# Fitting a Helical Minibinder to a Universal Stress Protein

A tryptophan, the only one in the binding site, sits among the helices and loops of our target, a bacterial universal stress protein. The binder is a 65-residue miniprotein with two helices. All structures and binding effects here are computed, not measured, and may be mistaken.

Target: MIEINKILIPTDFSETAQAATQYAVELAKKFDAKLHLLHVIEDPVVYMPMFESYALPPKEDFENFAETRLENWILDEDKEGLTIETEWVHGNPFVDILKCAKREDADLIVVGTHGRSFTAHLLLGSVAEKVVRKAKCPVLTVRPQGHQFIHPGMADDE

Starting binder: NRFRREMRRIFRQFRELFDFMPKMFGRMRRNNASPKSVLAAIFYFLRELRAILRDLFHVLREERQ

Predicted starting complex, target first:
């Protein structure tokens, strides 16, 4: 019998991550598993390369912001009956998701297909793709509702 | 329903950002942050705001379908 006792759910606080979180919450309830909610704080230089030599705001401010957003990420009504751990780390999303999965002995990783920096032309974002390739446990990828690729020969439809 | 839950989340994210940014700017002012550091913080704010607005647009577009 497959046992799932700990589910790792990384989040960048996007709509895609919320869809993944909904699945992780439901699976944790069904398996009576613990949730480990992880946010990786990226170096701001990654998205502001013109300022790479600047002294950026103190890391403590970003740490406190991450802590607040993690605390609020899962609604109180969804937390009922769950054991939820939250964690933030500074680093690289791909690398630190895998490190956390190994450290916490995650039985399942639930990730969104894309993150906040995704390009619309990819079916699977680079972080999710790398996690699927390198994770030692099963990975569930979740696409949010409403994110569809419309076949070029079709008329505008839902 | 899903639309109501998504809108609640989006508005909460706006509130979190607008609570955080003045505190960060206040701390930067007290620590005599350089004009370039202030500009970097402004770009951070605009990037976060853009991400929340993008999610808002996607939720509103889905509701219209």
């Amino acid at each position: 019998m497959i046992e799932i006792n700990k589910i790792l759910i990384p989040t960048d606080f996007s709509e895609t991550a919320q869809a993944a979180t909904q699945y992780a919450v439901e699976l944790a309830k069904k398996f009576d598993a613990k949730l480990h909610l992880l946010h990786v704080i990226e170096d701001p230089v990654v998205y502001m390369p013109m300022f790479e030599s600047y002294a950026l705001p103190p890391k403590e401010d970003f740490e406190n912001f991450a802590e607040t957003r993690l605390e609020n990420w899962i609604l109180d009504e969804d937390k009922e009956g769950l054991t939820i751990e939250t964690e933030w780390v500074h680093g690289n999303p791909f690398v630190d998701i895998l490190k956390c999965a190994k450290r916490e002995d995650a039985d399942l990783i639930v990730v969104g297909t894309h993150g906040r920096s995704f390009t619309a032309h990819l079916l699977l974002g680079s972080v999710a793709e790398k996690v699927v390739r390198k994770a030692k446990c099963p990975v569930l990828t979740v696409r949010p509702q409403g994110h569809q690729f419309i076949h070029p020969g079709m008329a505008d439809d839902e | 329903n899903r639309f109501r839950r998504e809108m609640r989340r989006i508005f909460r994210q706006f509130r979190e950002l607008f609570d955080f940014m003045p505190k960060m700017f206040g701390r930067m002012r007290r620590n005599n942050a350089s004009p370039k550091s202030v500009l970097a913080a402004i770009f951070y704010f605009l990037r976060e705001l853009r991400a929340i607005l993008r999610d808002l647009f996607h939720v509103l577009r889905e509701e219209r379908q």

Mutations are always in the binder. Each variant is compared with the parent sequence, the best design so far, which carries on unless replaced.

## The target's arginines and their surroundings

Problem: What does Leu17→Phe + Glu48→Gln do?

Solution: Predicted binding is much weaker. In helix 2, Glu48 forms salt bridges with target Arg69 and Arg116, whereas neutral Gln keeps only a hydrogen bond to Arg69. In helix 1, Leu17 packs against target Phe65, which Phe merely grazes. Either loss could matter.

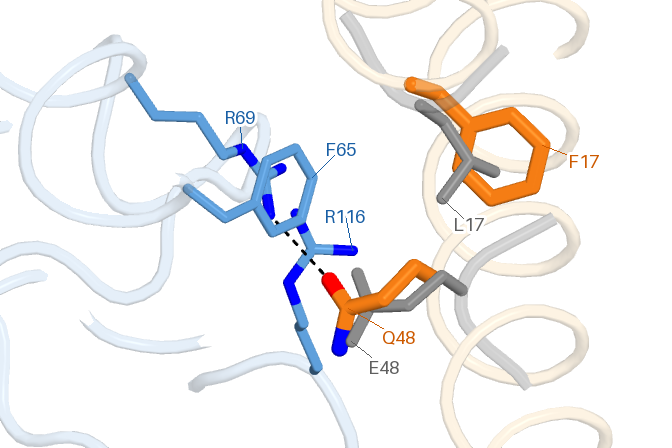
Leu17→Phe + Glu48→Gln near target Phe65, Arg69 and Arg116, with old side chains gray, new ones orange and target residues blue. The close-ups each come from a single predicted structure, whose polar contacts are dashed; a bond that most other predictions lack is treated as absent in the text.

Problem: How does Arg9→Glu + Gln13→Arg fare?

Solution: It ranks far lower, and the model cannot place it reliably. In the parent's helix 1, Arg9 lies against target Gln18 and Trp73, and Gln13 hydrogen-bonds to the backbone of target Phe13. Both mutations alter charge, but without a dependable structure the cause stays open.

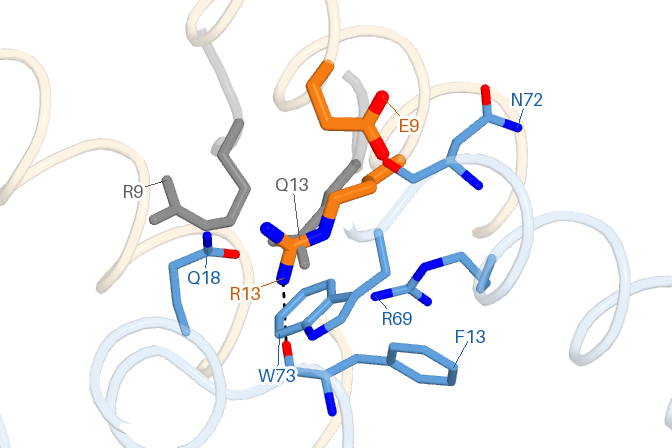
Arg9→Glu + Gln13→Arg with target Phe13, Gln18 and Trp73.

Problem: What follows from Glu48→Ala + Arg54→Tyr?

Solution: The variant is far less likely to bind, by the model, and its placement is uncertain. Ala cannot form salt bridges, and Tyr replaces a helix 2 arginine that hydrogen-bonds to the backbone of target Arg116. Both links to that residue are probably disturbed.

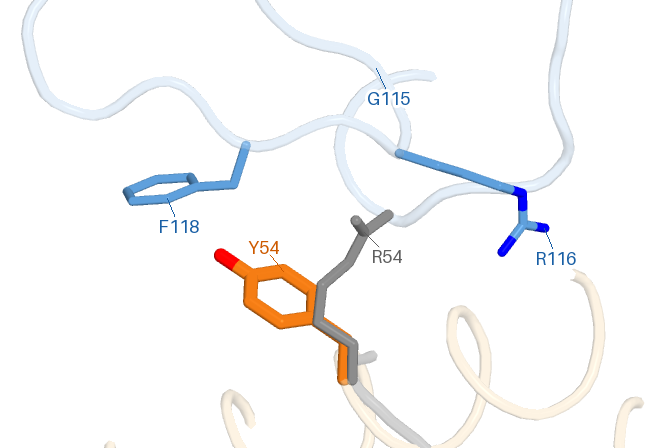
Arg54→Tyr beside target Arg116 and Phe118.

## Helix 1 and the middle of the site

Problem: What about Arg12→Leu + Phe20→Trp?

Solution: Predicted binding is essentially unchanged. Leu gives up Arg12's hydrogen bond to the backbone of target Asn72. Trp preserves Phe20's packing on target Asp61 and Phe65, and hydrogen-bonds to the Asp61 backbone. The effects may cancel, or both may be small. The parent stays.

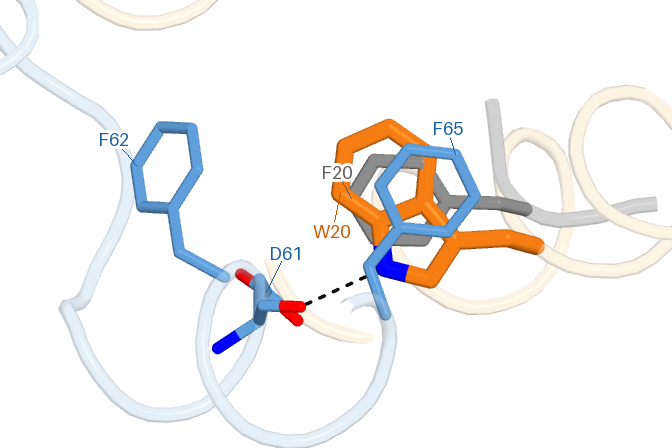
Phe20→Trp with target Asp61, Phe62 and Phe65.

Problem: Where does Arg12→Gln + Glu48→Tyr rank?

Solution: Far lower. Gln12 hardly reaches target Asn72. Tyr48 packs against target Phe13 and Phe65 but forms no salt bridges. Since the previous variant tolerates losing Arg12, the missing charge at 48 is the likelier cause.

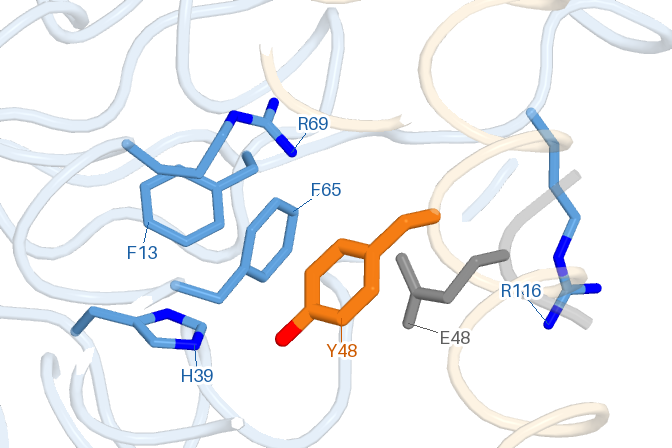
Glu48→Tyr among target Phe13, Phe65, Arg69 and Arg116.

## Helix 2 and the aromatic loop

Problem: What happens with Lys36→Arg + Glu48→Leu?

Solution: This variant is predicted to bind much more weakly. Lys36, early in helix 2, rests on target Tyr54, while Arg only brushes the stretch from Met50 to Ala55. Leu48 reaches target Phe65, but hydrophobic contact seems a poor substitute for charge pairing.

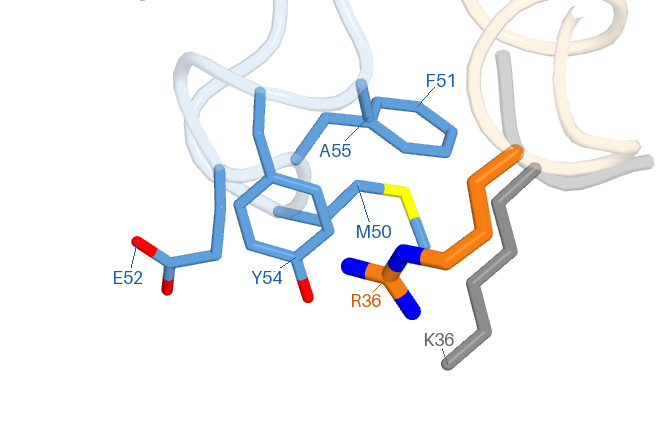
Lys36→Arg along target Met50, Phe51, Glu52, Tyr54 and Ala55.

Problem: How does Lys36→Glu + Phe43→Asp compare?

Solution: It underperforms in silico. Glu36 lies against target Phe51 instead of Tyr54. Phe43 covers target Met48 and Phe51, while Asp retains only Met48. A small charged group probably suits this oily loop less than a ring does.

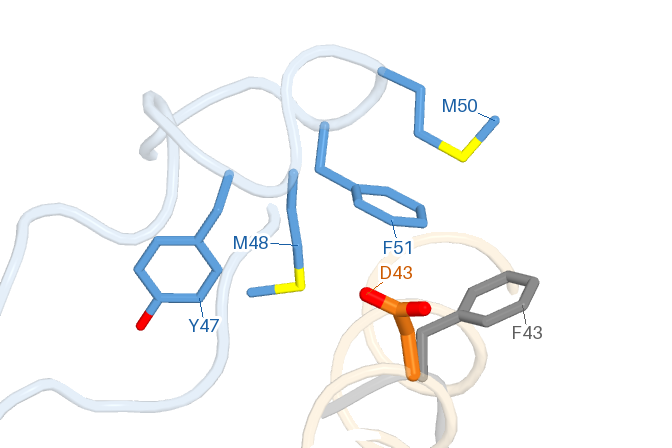
Phe43→Asp facing target Met48, Met50 and Phe51.

## Charged partners of both helices

Problem: What is the effect of Glu48→Arg + Gln65→Ala?

Solution: Predicted binding is far weaker, with no trustworthy arrangement of the complex. Gln65, the binder's last residue, has no lasting target contact to lose. That points to Arg48, which would presumably repel target Arg69 and Arg116.

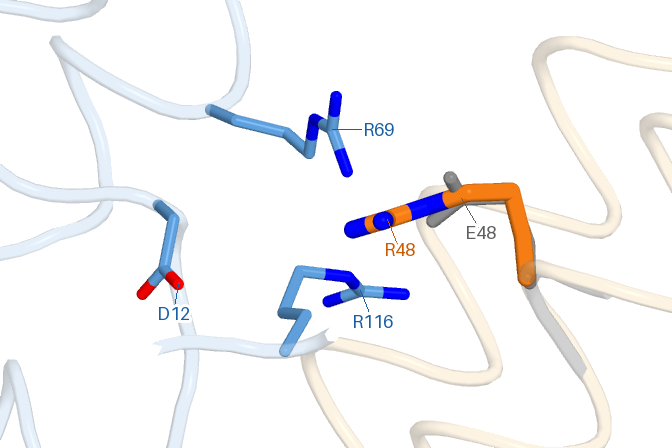
Glu48→Arg, overlaid on the parent's pose, near target Arg69 and Arg116.

Problem: And Arg8→Phe + Leu17→Tyr?

Solution: The pair ranks lower. In helix 1, Phe8 trades a salt bridge with target Glu77 for packing on Leu75. Tyr17, like Phe earlier, only skims target Phe65, so a ring may fit here less well than Leu.

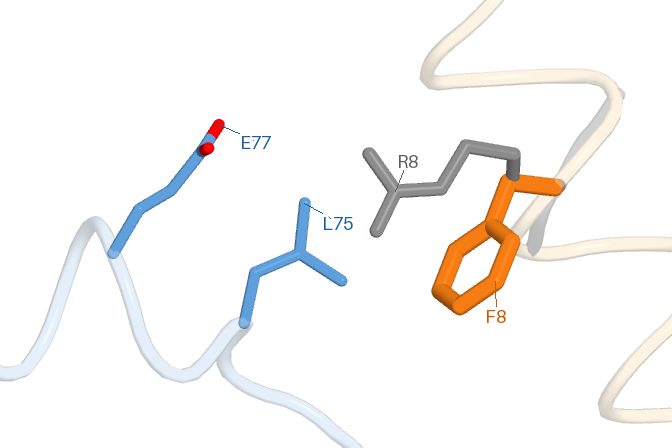
Arg8→Phe beside target Leu75 and Glu77.

## Polar contacts and their neighbors

Problem: What comes of Glu16→Asp + Ser37→Thr?

Solution: The variant is predicted to bind more tightly and becomes the parent sequence. In helix 1, the shorter Asp16 keeps the hydrogen bond to target Asn72 and now packs against it. In helix 2, Thr37 keeps Ser's hydrogen bond to the backbone of target Ala55 and adds packing on Ala55 and Pro57, plausibly through its extra methyl group. Either mutation could supply the gain.

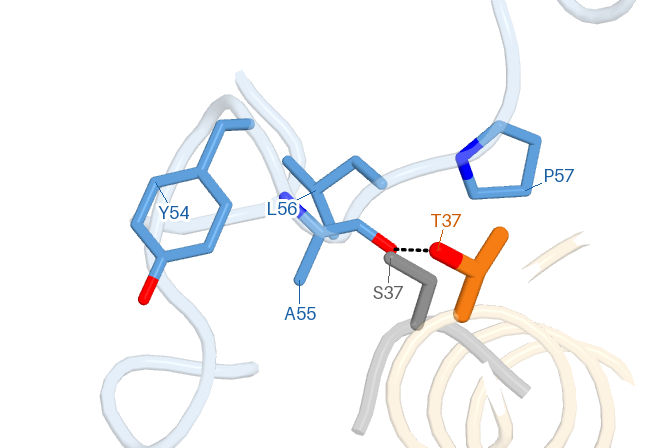
Ser37→Thr near target Ala55, Leu56 and Pro57.

Problem: How does this parent respond to Arg54→Leu + Asp55→Glu?

Solution: It becomes much less likely to bind, by the model. Leu54 cannot hydrogen-bond to the backbone of target Arg116 and finds no stable partner. Glu55 packs on target Glu15 and Trp73 but loses Asp's hydrogen bond to the Glu15 backbone. The binder shifts, and Arg8's salt bridge with target Glu77 breaks, suggesting that these backbone bonds help position it.

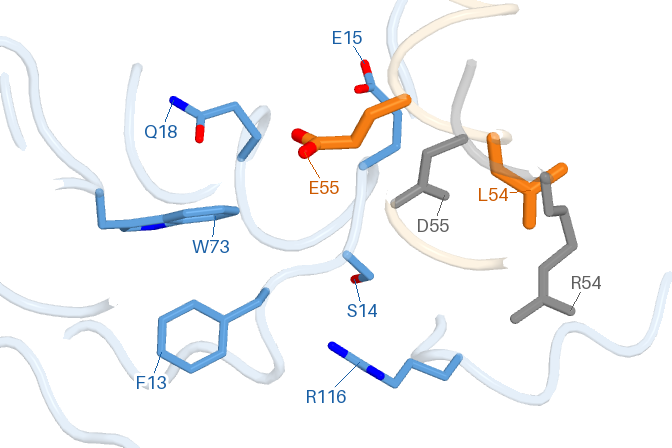
Arg54→Leu + Asp55→Glu with target Glu15, Trp73 and Arg116.

## The length of helix 2

Problem: What does Leu39→His + Val59→Thr change?

Solution: Predicted binding is weaker. Leu39 packs on target Phe51, whereas the more polar His makes only glancing contact with Phe51 and Tyr54. Thr59 loses Val's faint contact with target Glu15. The lost packing at 39 looks more important, though it is not tested alone.

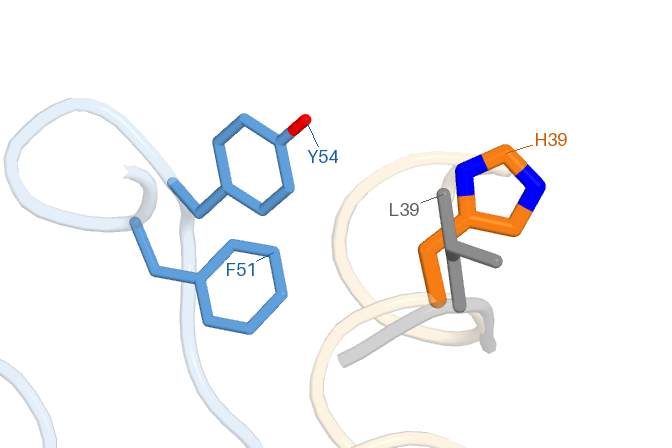
Leu39→His near target Phe51 and Tyr54.

Problem: How does the model judge Phe43→Ile + Glu48→Lys?

Solution: The variant badly underperforms in silico and cannot be positioned with confidence. Ile removes the ring that meets target Phe51, and Lys would bring positive charge to the target's arginines. Likely repulsion obscures whether Ile alone is acceptable.

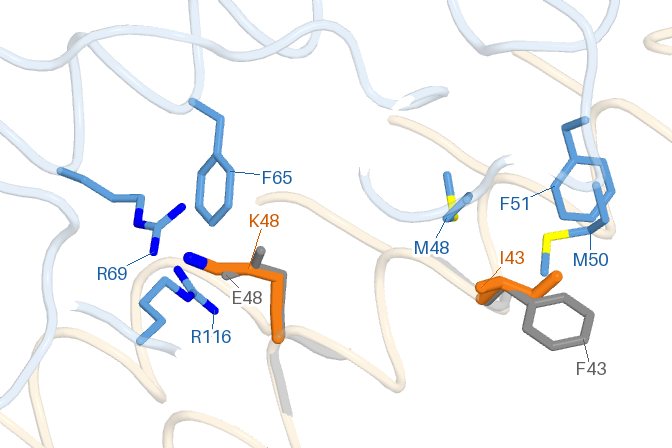
Phe43→Ile + Glu48→Lys, overlaid on the parent's pose, with target Phe51, Arg69 and Arg116.

Problem: What results from Leu17→Phe + Arg47→Lys?

Solution: It ranks far lower. This time Phe17 does pack on target Phe65. Binder Arg47 lies against target Tyr47, but Lys loses that contact, perhaps because it lacks arginine's flat guanidinium group. The contacts do not fully explain so large a drop.

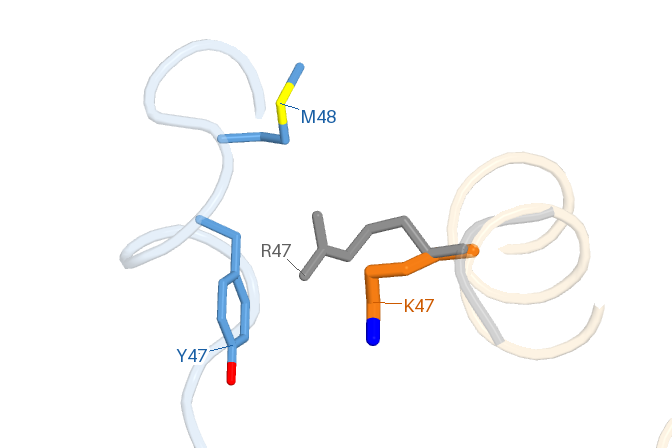
Arg47→Lys beside target Tyr47 and Met48.

## The length of helix 1

Problem: What happens with Glu6→Gln + Arg12→Gln?

Solution: It outperforms the parent in silico and replaces it. Glu6 only brushes target Gln18, whereas Gln6 hydrogen-bonds to target Glu15. Gln12 packs on target Asn72, giving up Arg's backbone hydrogen bond there, its packing on Leu75 and its salt bridge with Asp76. Removing a negative charge near Glu15 may explain the gain, but neither mutation is isolated.

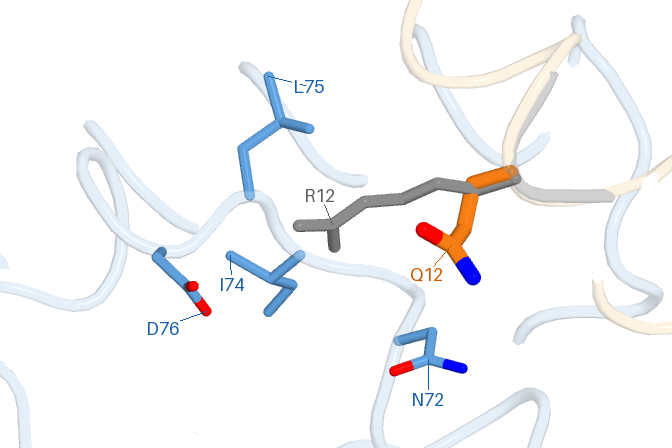
Arg12→Gln with target Asn72, Leu75 and Asp76.

Problem: How does Met24→Ile + Arg50→Ser perform?

Solution: It is predicted to bind more weakly. Met24 spans target Pro57 and Asp61, while the shorter, branched Ile reaches only Asp61. Neither Arg nor Ser at 50 has a steady target partner, so lost reach is the more visible explanation.

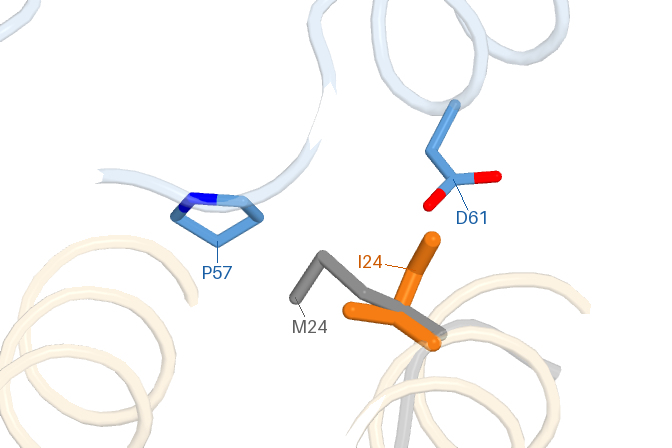
Met24→Ile beside target Pro57 and Asp61.

## What the target wants

The best design overall carries Glu6→Gln + Arg12→Gln + Glu16→Asp + Ser37→Thr. It ranks higher than the start, and its interface is modelled with confidence.

Final binder: NRFRRQMRRIFQQFRDLFDFMPKMFGRMRRNNASPKTVLAAIFYFLRELRAILRDLFHVLREERQ

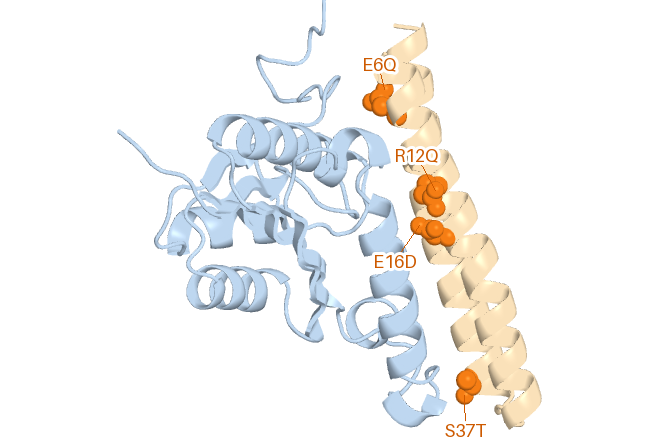
The final complex, with the target pale blue, the binder pale orange and side chains that differ from the start as orange spheres.

Because mutations come in pairs, single-position lessons are inferences. Above all, the predictions favor Glu at binder position 48, facing target Arg69 and Arg116. Every variant replacing it ranks far lower. They also favor binder Arg54 and Asp55 for backbone hydrogen bonds, Arg47 against target Tyr47, and Arg8 opposite target Glu77.

For packing, the model prefers binder Leu39 and Phe43 on the target's Phe51 loop, Leu17 and an aromatic residue at 20 on target Phe65, and a long Met24 reaching target Pro57. The modelled gains come with modest polar changes: Asp16 with Thr37, and Gln6 with Gln12. Position 12 appears tolerant.

The predictions argue against a neutral or positive residue at 48, rings at 17, polar groups at 39 or 43, and trading away backbone hydrogen bonds at 54 and 55.